Substitutions in an antibody Fv against a Streptomyces beta/gamma crystallin

The target was a beta/gamma crystallin from an unclassified Streptomyces: MALLILNRLHCNETTDGPGADDIYIKVGNERVWGEQEFGDEQERNIGVSRLFGSKVRVAVWEGDDAPSLDDRIGAFWVHSSQVGDGEQAEALTGDGSHYDLYYTVVAE

The starting Fv had these heavy (HC) and light (LC) chains: VH: QVQLQESGAGLVKPSETLSLTCGVAGGSMSNYLWSWIRQPPGKGLEWIGEILHNGKADYNPSLKSRVTISVDTSKSQFSLKLSSVTAADTAVYYCARSEIPGRQLERTSYWGQGTLVTVSS VL: DIQMTQSPSILSASVGDRVTITCRASQSIDRELAWYQQKPGKAPTLVIYDASTLQSGVPSRFSGTESGTEFTLTISSLQPDDFATYYCQQISDLPETFGQGTKLEIK

All structures and outcomes here were predicted by computation, and none was measured. Numbering is sequential along each chain, and residues without HC or LC belong to the target.

The site centred on the target's strand residue Lys55, which formed salt bridges with HC Glu50, HC Glu106 and LC Glu96. HC CDR2 covered Gly53 and Ser54 in a loop and Ser80 in a helix, while the light chain reached Asn29, Arg57, Arg72 and Trp77.

Round 1 tried HC p.Asp58Gln in CDR2, and computed binding went down. The aspartate had rested against Gly53 and hydrogen-bonded to Ser54 and the backbone of Ser54 and Lys55. The variant could not be placed reliably, but that close fit probably suited a short carboxylate.

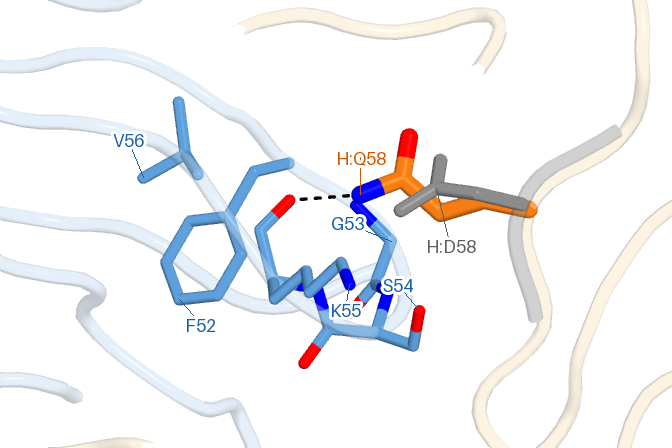
HC p.Asp58Gln, with the old side chain gray, the new one orange, and target Gly53, Ser54 and Lys55 blue. The close-ups each come from a single predicted structure, whose polar contacts are dashed; some don't hold up in repeat predictions, and the text doesn't count them.

In round 2, HC p.Gln104Arg in CDR3 was predicted to boost binding and became the running best. The glutamine had made no lasting contact. Arginine, longer and positively charged, formed a salt bridge with Glu90 and a hydrogen bond to the Ala91 backbone, apparently extending the interface.

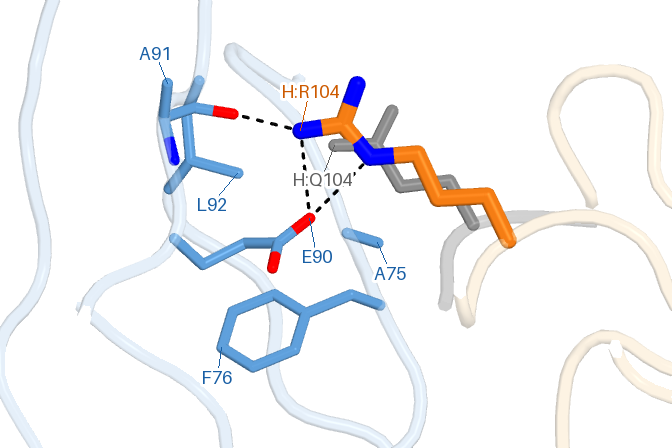
HC p.Gln104Arg beside target Phe76, Glu90 and Ala91.

Round 3, LC p.Leu94Tyr in CDR3, brought a large predicted loss. The leucine had lain against Lys55 and Trp77. No dependable arrangement emerged for the tyrosine, whose ring may not have fitted among the neighbours it had in this design.

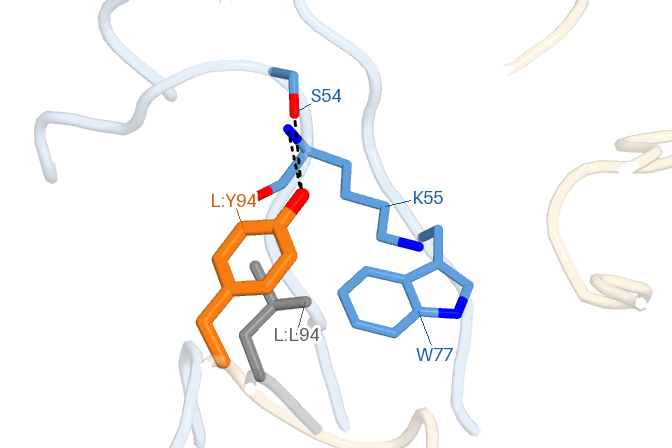
LC p.Leu94Tyr with target Ser54, Lys55 and Trp77.

With HC p.Leu52Gly/LC p.Glu32Asn in round 4, predicted binding was weaker, and the complex was uncertain. Glycine removed the CDR2 side chain touching Ser54 and Ser80, while asparagine removed a CDR1 charge paired with Arg57. Either could have been responsible.

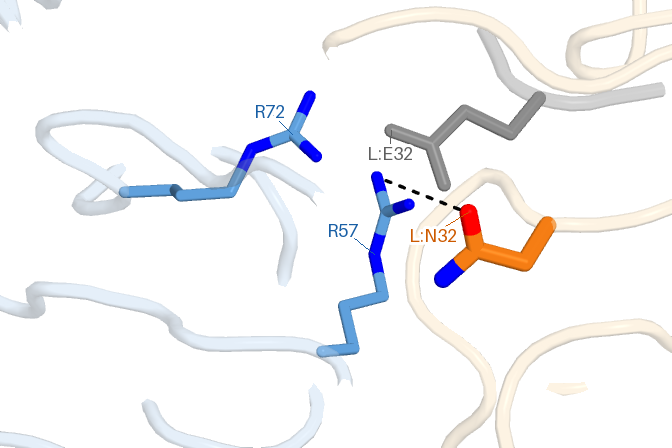
LC p.Glu32Asn near target Arg57 and Arg72.

Round 5 combined HC p.Ile100Pro/LC p.Ser92Glu, one in each CDR3, and computed binding fell steeply. The isoleucine had leaned on Trp77 and His79, whereas the serine only grazed Arg57, Arg72 and Trp77. Proline may have distorted the heavy-chain loop, though there was no trustworthy structure to show it.

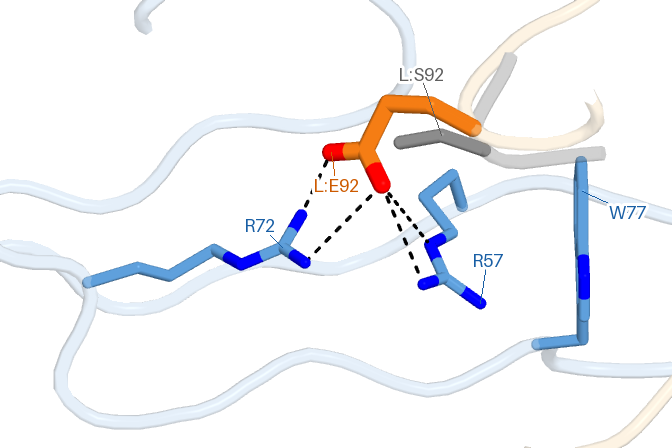
LC p.Ser92Glu with target Arg57, Arg72 and Trp77.

The round 6 variant, HC p.Leu52Gln/LC p.Ser92Asp, was predicted to bind much more weakly. It replaced the leucine against Ser54 and Ser80 with a longer polar group and put an acid near Arg57 and Trp77. Its docking was unresolved, leaving the cause open.

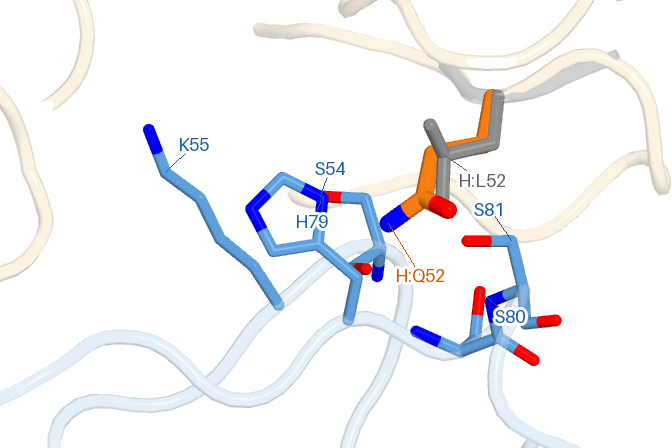
HC p.Leu52Gln laid onto the earlier design's pose, near target Ser54 and Ser80.

In round 7, HC p.Asn54Phe/p.Arg104His was predicted to diminish binding greatly, and gave no convincing complex. Phenylalanine could not reproduce the CDR2 asparagine's hydrogen bonds to Ser80. Histidine, shorter than arginine and mostly neutral, was unlikely to keep the Glu90 salt bridge.

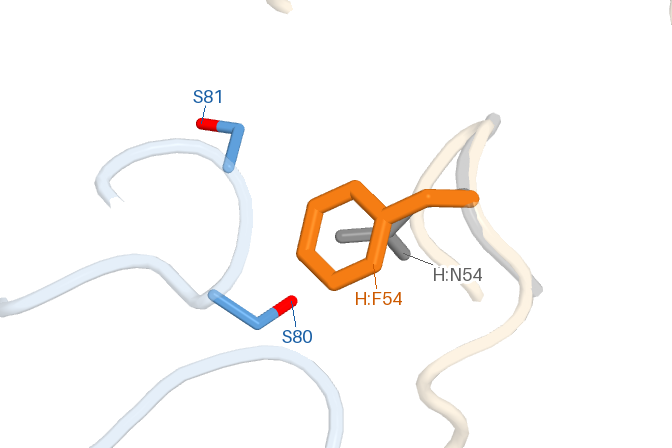
HC p.Asn54Phe laid onto the earlier design's pose, beside target Ser80 and Ser81.

Round 8 tested HC p.Asn54Asp/p.Glu106Thr, and predicted binding was far weaker. Aspartate lacked the amide donor that had faced Ser80, and threonine gave up the CDR3 salt bridge to Lys55. The model was too uncertain to show what replaced them.

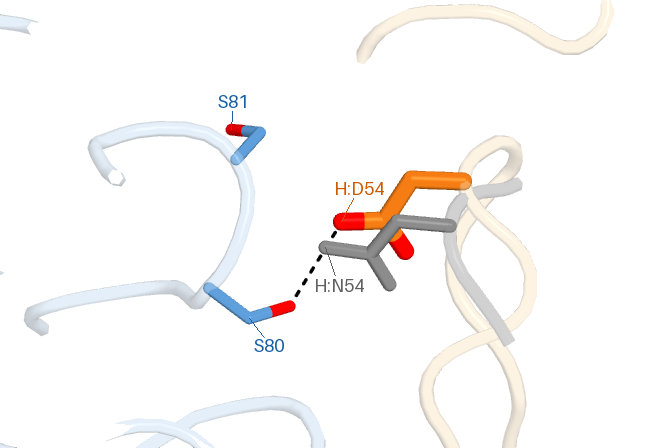
HC p.Asn54Asp beside target Ser80 and Ser81.

HC p.Leu52Asn/p.Ile100Thr, in round 9, left computed binding about level and was not kept. The asparagine traded packing on Ser54 and Ser80 for a hydrogen bond to Ser80. The threonine stayed against Trp77 and His79 and hydrogen-bonded to the latter. However, HC Asn54 lost its bonds to Ser80 and HC Lys56 left Met1, so gains and losses plausibly cancelled.

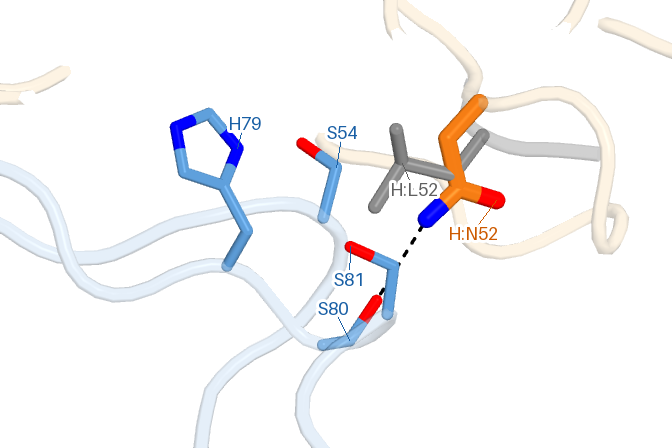
HC p.Leu52Asn with target Ser54, His79 and Ser80.

Round 10, HC p.Leu33Phe/LC p.Ser92Leu, produced a large predicted gain and became the running best. In HC CDR1, the leucine had touched only Lys55, but the phenylalanine spanned Ser54, Lys55 and His79. LC Leu92 settled against Arg57, which the serine had merely brushed. Nearby, HC Arg103 gained a hydrogen bond to the Trp77 backbone, and HC Asp58 lost its bond to the Lys55 backbone. Fuller nonpolar packing was the likely benefit, though neither substitution was tested alone.

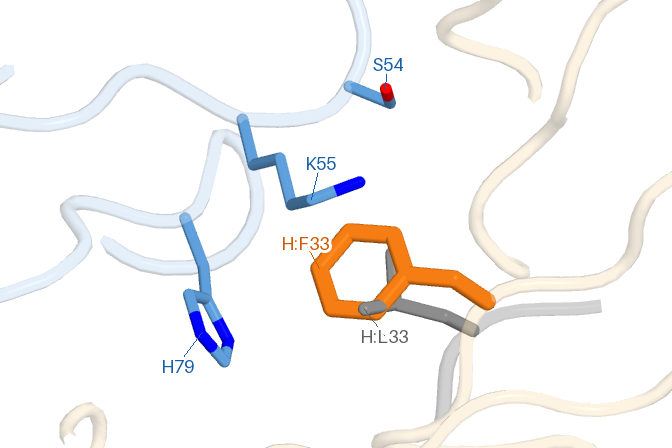
HC p.Leu33Phe with target Ser54, Lys55 and His79.

For HC p.Ile100Pro/LC p.Asp93Glu in round 11, computed binding went down sharply, with no reliable placement. The isoleucine had by now been packing against Lys55 and Trp77. The CDR3 aspartate had fitted against Gly28 and Asn29, bonding to the latter's backbone. Proline was again a suspect, but the longer acid may also have upset that loop contact.

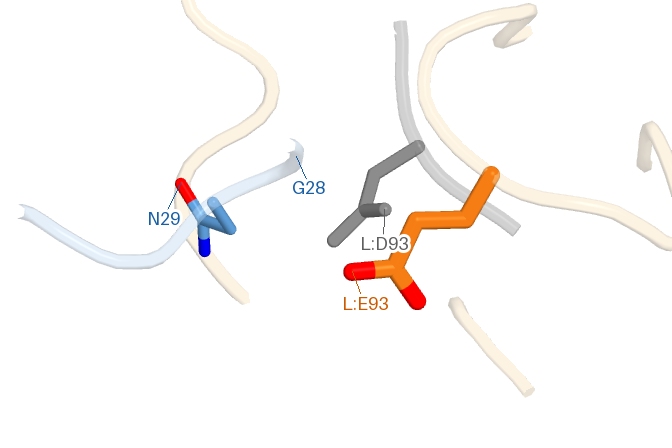
LC p.Asp93Glu beside target Gly28 and Asn29.

Round 12 made HC p.Glu106Asn alone, and the predicted loss was large. The salt bridge to Lys55 was no longer possible, and the binding geometry became uncertain. A short, neutral, polar side chain seemingly offered nothing in exchange.

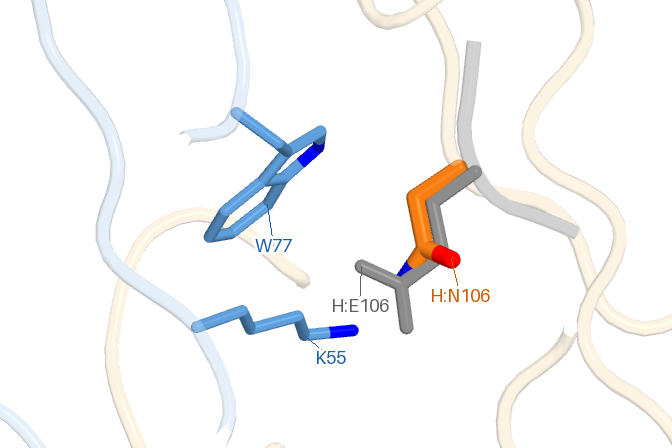
HC p.Glu106Asn near target Lys55 and Trp77.

In round 13, HC p.Leu105Ile/LC p.Leu94Tyr was predicted to bind more tightly and was carried forward. Neither residue at HC 105 held steady contact with the target. LC Leu94 had by then only skimmed Lys55, whereas the tyrosine hydrogen-bonded to Ser54 and Lys55, including the lysine's backbone. The contrast with round 3 suggested that the round 10 substitutions, or the accompanying isoleucine, had changed how the ring could sit.

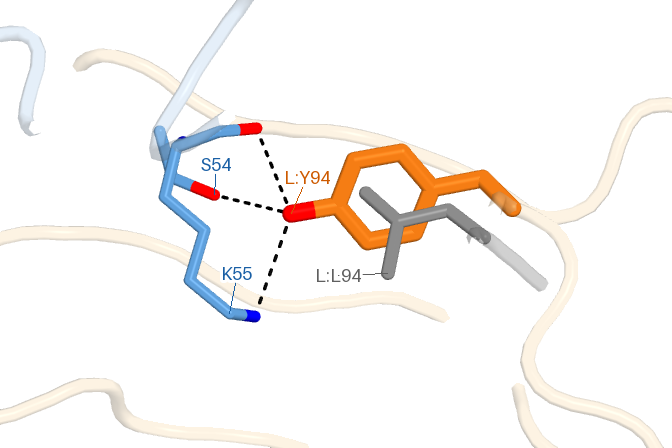
LC p.Leu94Tyr beside target Ser54 and Lys55.

Round 14 introduced HC p.Glu106Leu/LC p.Ile91Leu, and computed binding went up, giving a new running best. HC Leu106 exchanged the Lys55 salt bridge for packing against Lys55 and Trp77, while LC 91 remained in only glancing contact with Trp77. Unlike asparagine or threonine, leucine may have repaid the lost charge with hydrophobic surface, as HC Glu50 and LC Glu96 still paired with the lysine. The partner substitution and altered background could also have mattered.

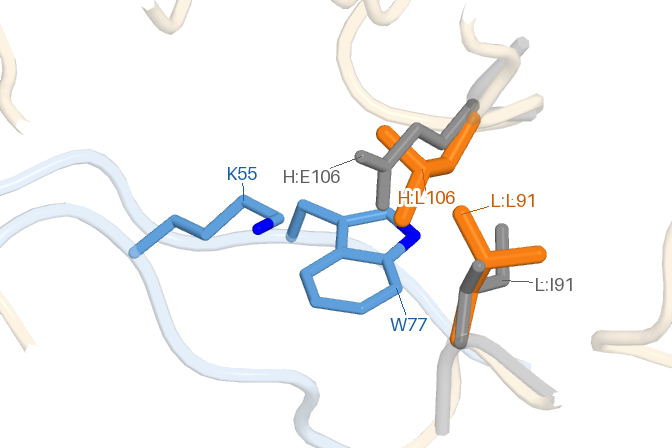
HC p.Glu106Leu/LC p.Ile91Leu with target Lys55 and Trp77.

With LC p.Arg31Lys/p.Leu92Glu in round 15, predicted binding was weaker. The CDR1 lysine no longer held a positive charge close to Arg72, and the glutamate formed a salt bridge with Arg57. Those changes looked favourable, but the leucine's packing against Gly28 and Asn29 was gone, and partly burying an acid may have cost more than the pairing returned.

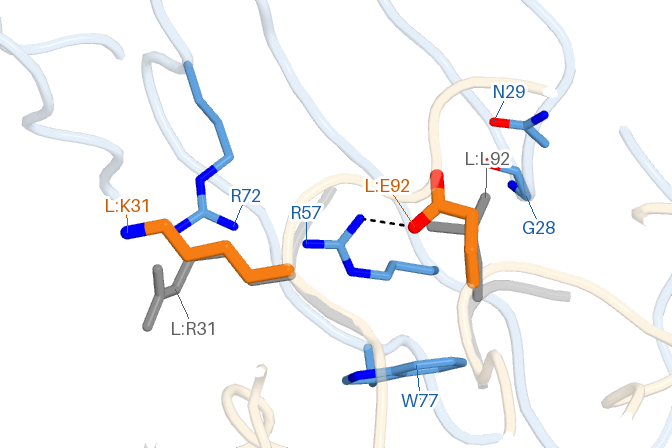
LC p.Arg31Lys/p.Leu92Glu with target Gly28, Asn29, Arg57 and Arg72.

Round 16, HC p.Glu50Trp/LC p.Leu92Tyr, was predicted to diminish binding severely. Tryptophan removed the CDR2 carboxylate that engaged Ser54 and Lys55, and tyrosine replaced the leucine nestled against Gly28, Asn29 and Arg57. Lost charge pairing or crowding could explain this, but the variant had no well-defined complex.

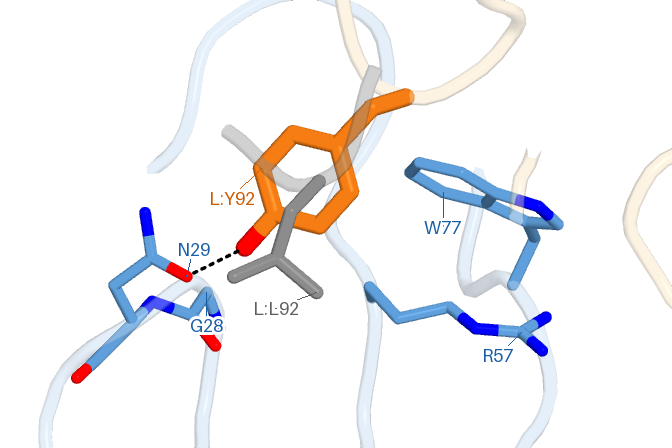
LC p.Leu92Tyr with target Gly28, Asn29, Arg57 and Trp77.

The best design overall came from round 14, with much stronger predicted binding than the start. It carried HC p.Leu33Phe/p.Gln104Arg/p.Leu105Ile/p.Glu106Leu and LC p.Ile91Leu/p.Ser92Leu/p.Leu94Tyr.

Its sequence was: VH: QVQLQESGAGLVKPSETLSLTCGVAGGSMSNYFWSWIRQPPGKGLEWIGEILHNGKADYNPSLKSRVTISVDTSKSQFSLKLSSVTAADTAVYYCARSEIPGRRILRTSYWGQGTLVTVSS VL: DIQMTQSPSILSASVGDRVTITCRASQSIDRELAWYQQKPGKAPTLVIYDASTLQSGVPSRFSGTESGTEFTLTISSLQPDDFATYYCQQLLDYPETFGQGTKLEIK

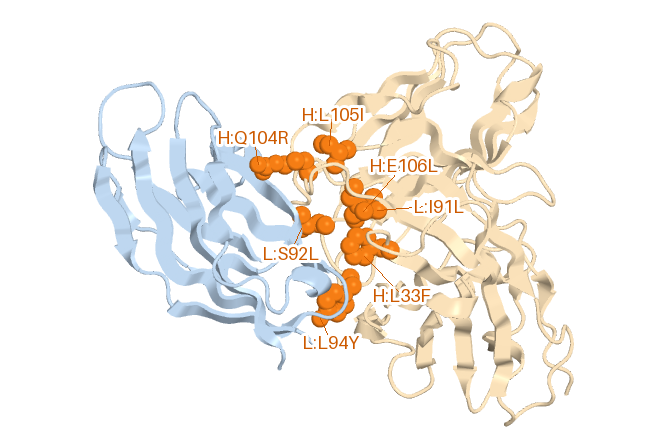
The final complex, with the target pale blue, the binder pale orange and side chains differing from the start as orange spheres.

For this target, the predictions favoured surrounding Lys55 with both charge and nonpolar surface: acids at HC 50 and LC 96, an aromatic ring at HC 33, and aliphatic side chains at HC 100 and HC 106 that also reached Trp77. Around that core, they favoured aspartate at HC 58 for the Ser54 loop, leucine at HC 52 and asparagine at HC 54 for Ser80, and arginine at HC 104 for Glu90. Acids at LC 30 and LC 32 met the Arg57 and Arg72 patch, while LC Leu92 and LC Asp93 covered Gly28 and Asn29. Tyrosine at LC 94 depended on its surroundings and was not among the final model's main contacts.

The predictions argued against glutamine at HC 58 and small neutral polar residues at HC 106. On the less certain evidence of paired substitutions, they also disfavoured proline at HC 100, acids at LC 92, and bulky rings in place of the polar contacts at HC 50 and HC 54.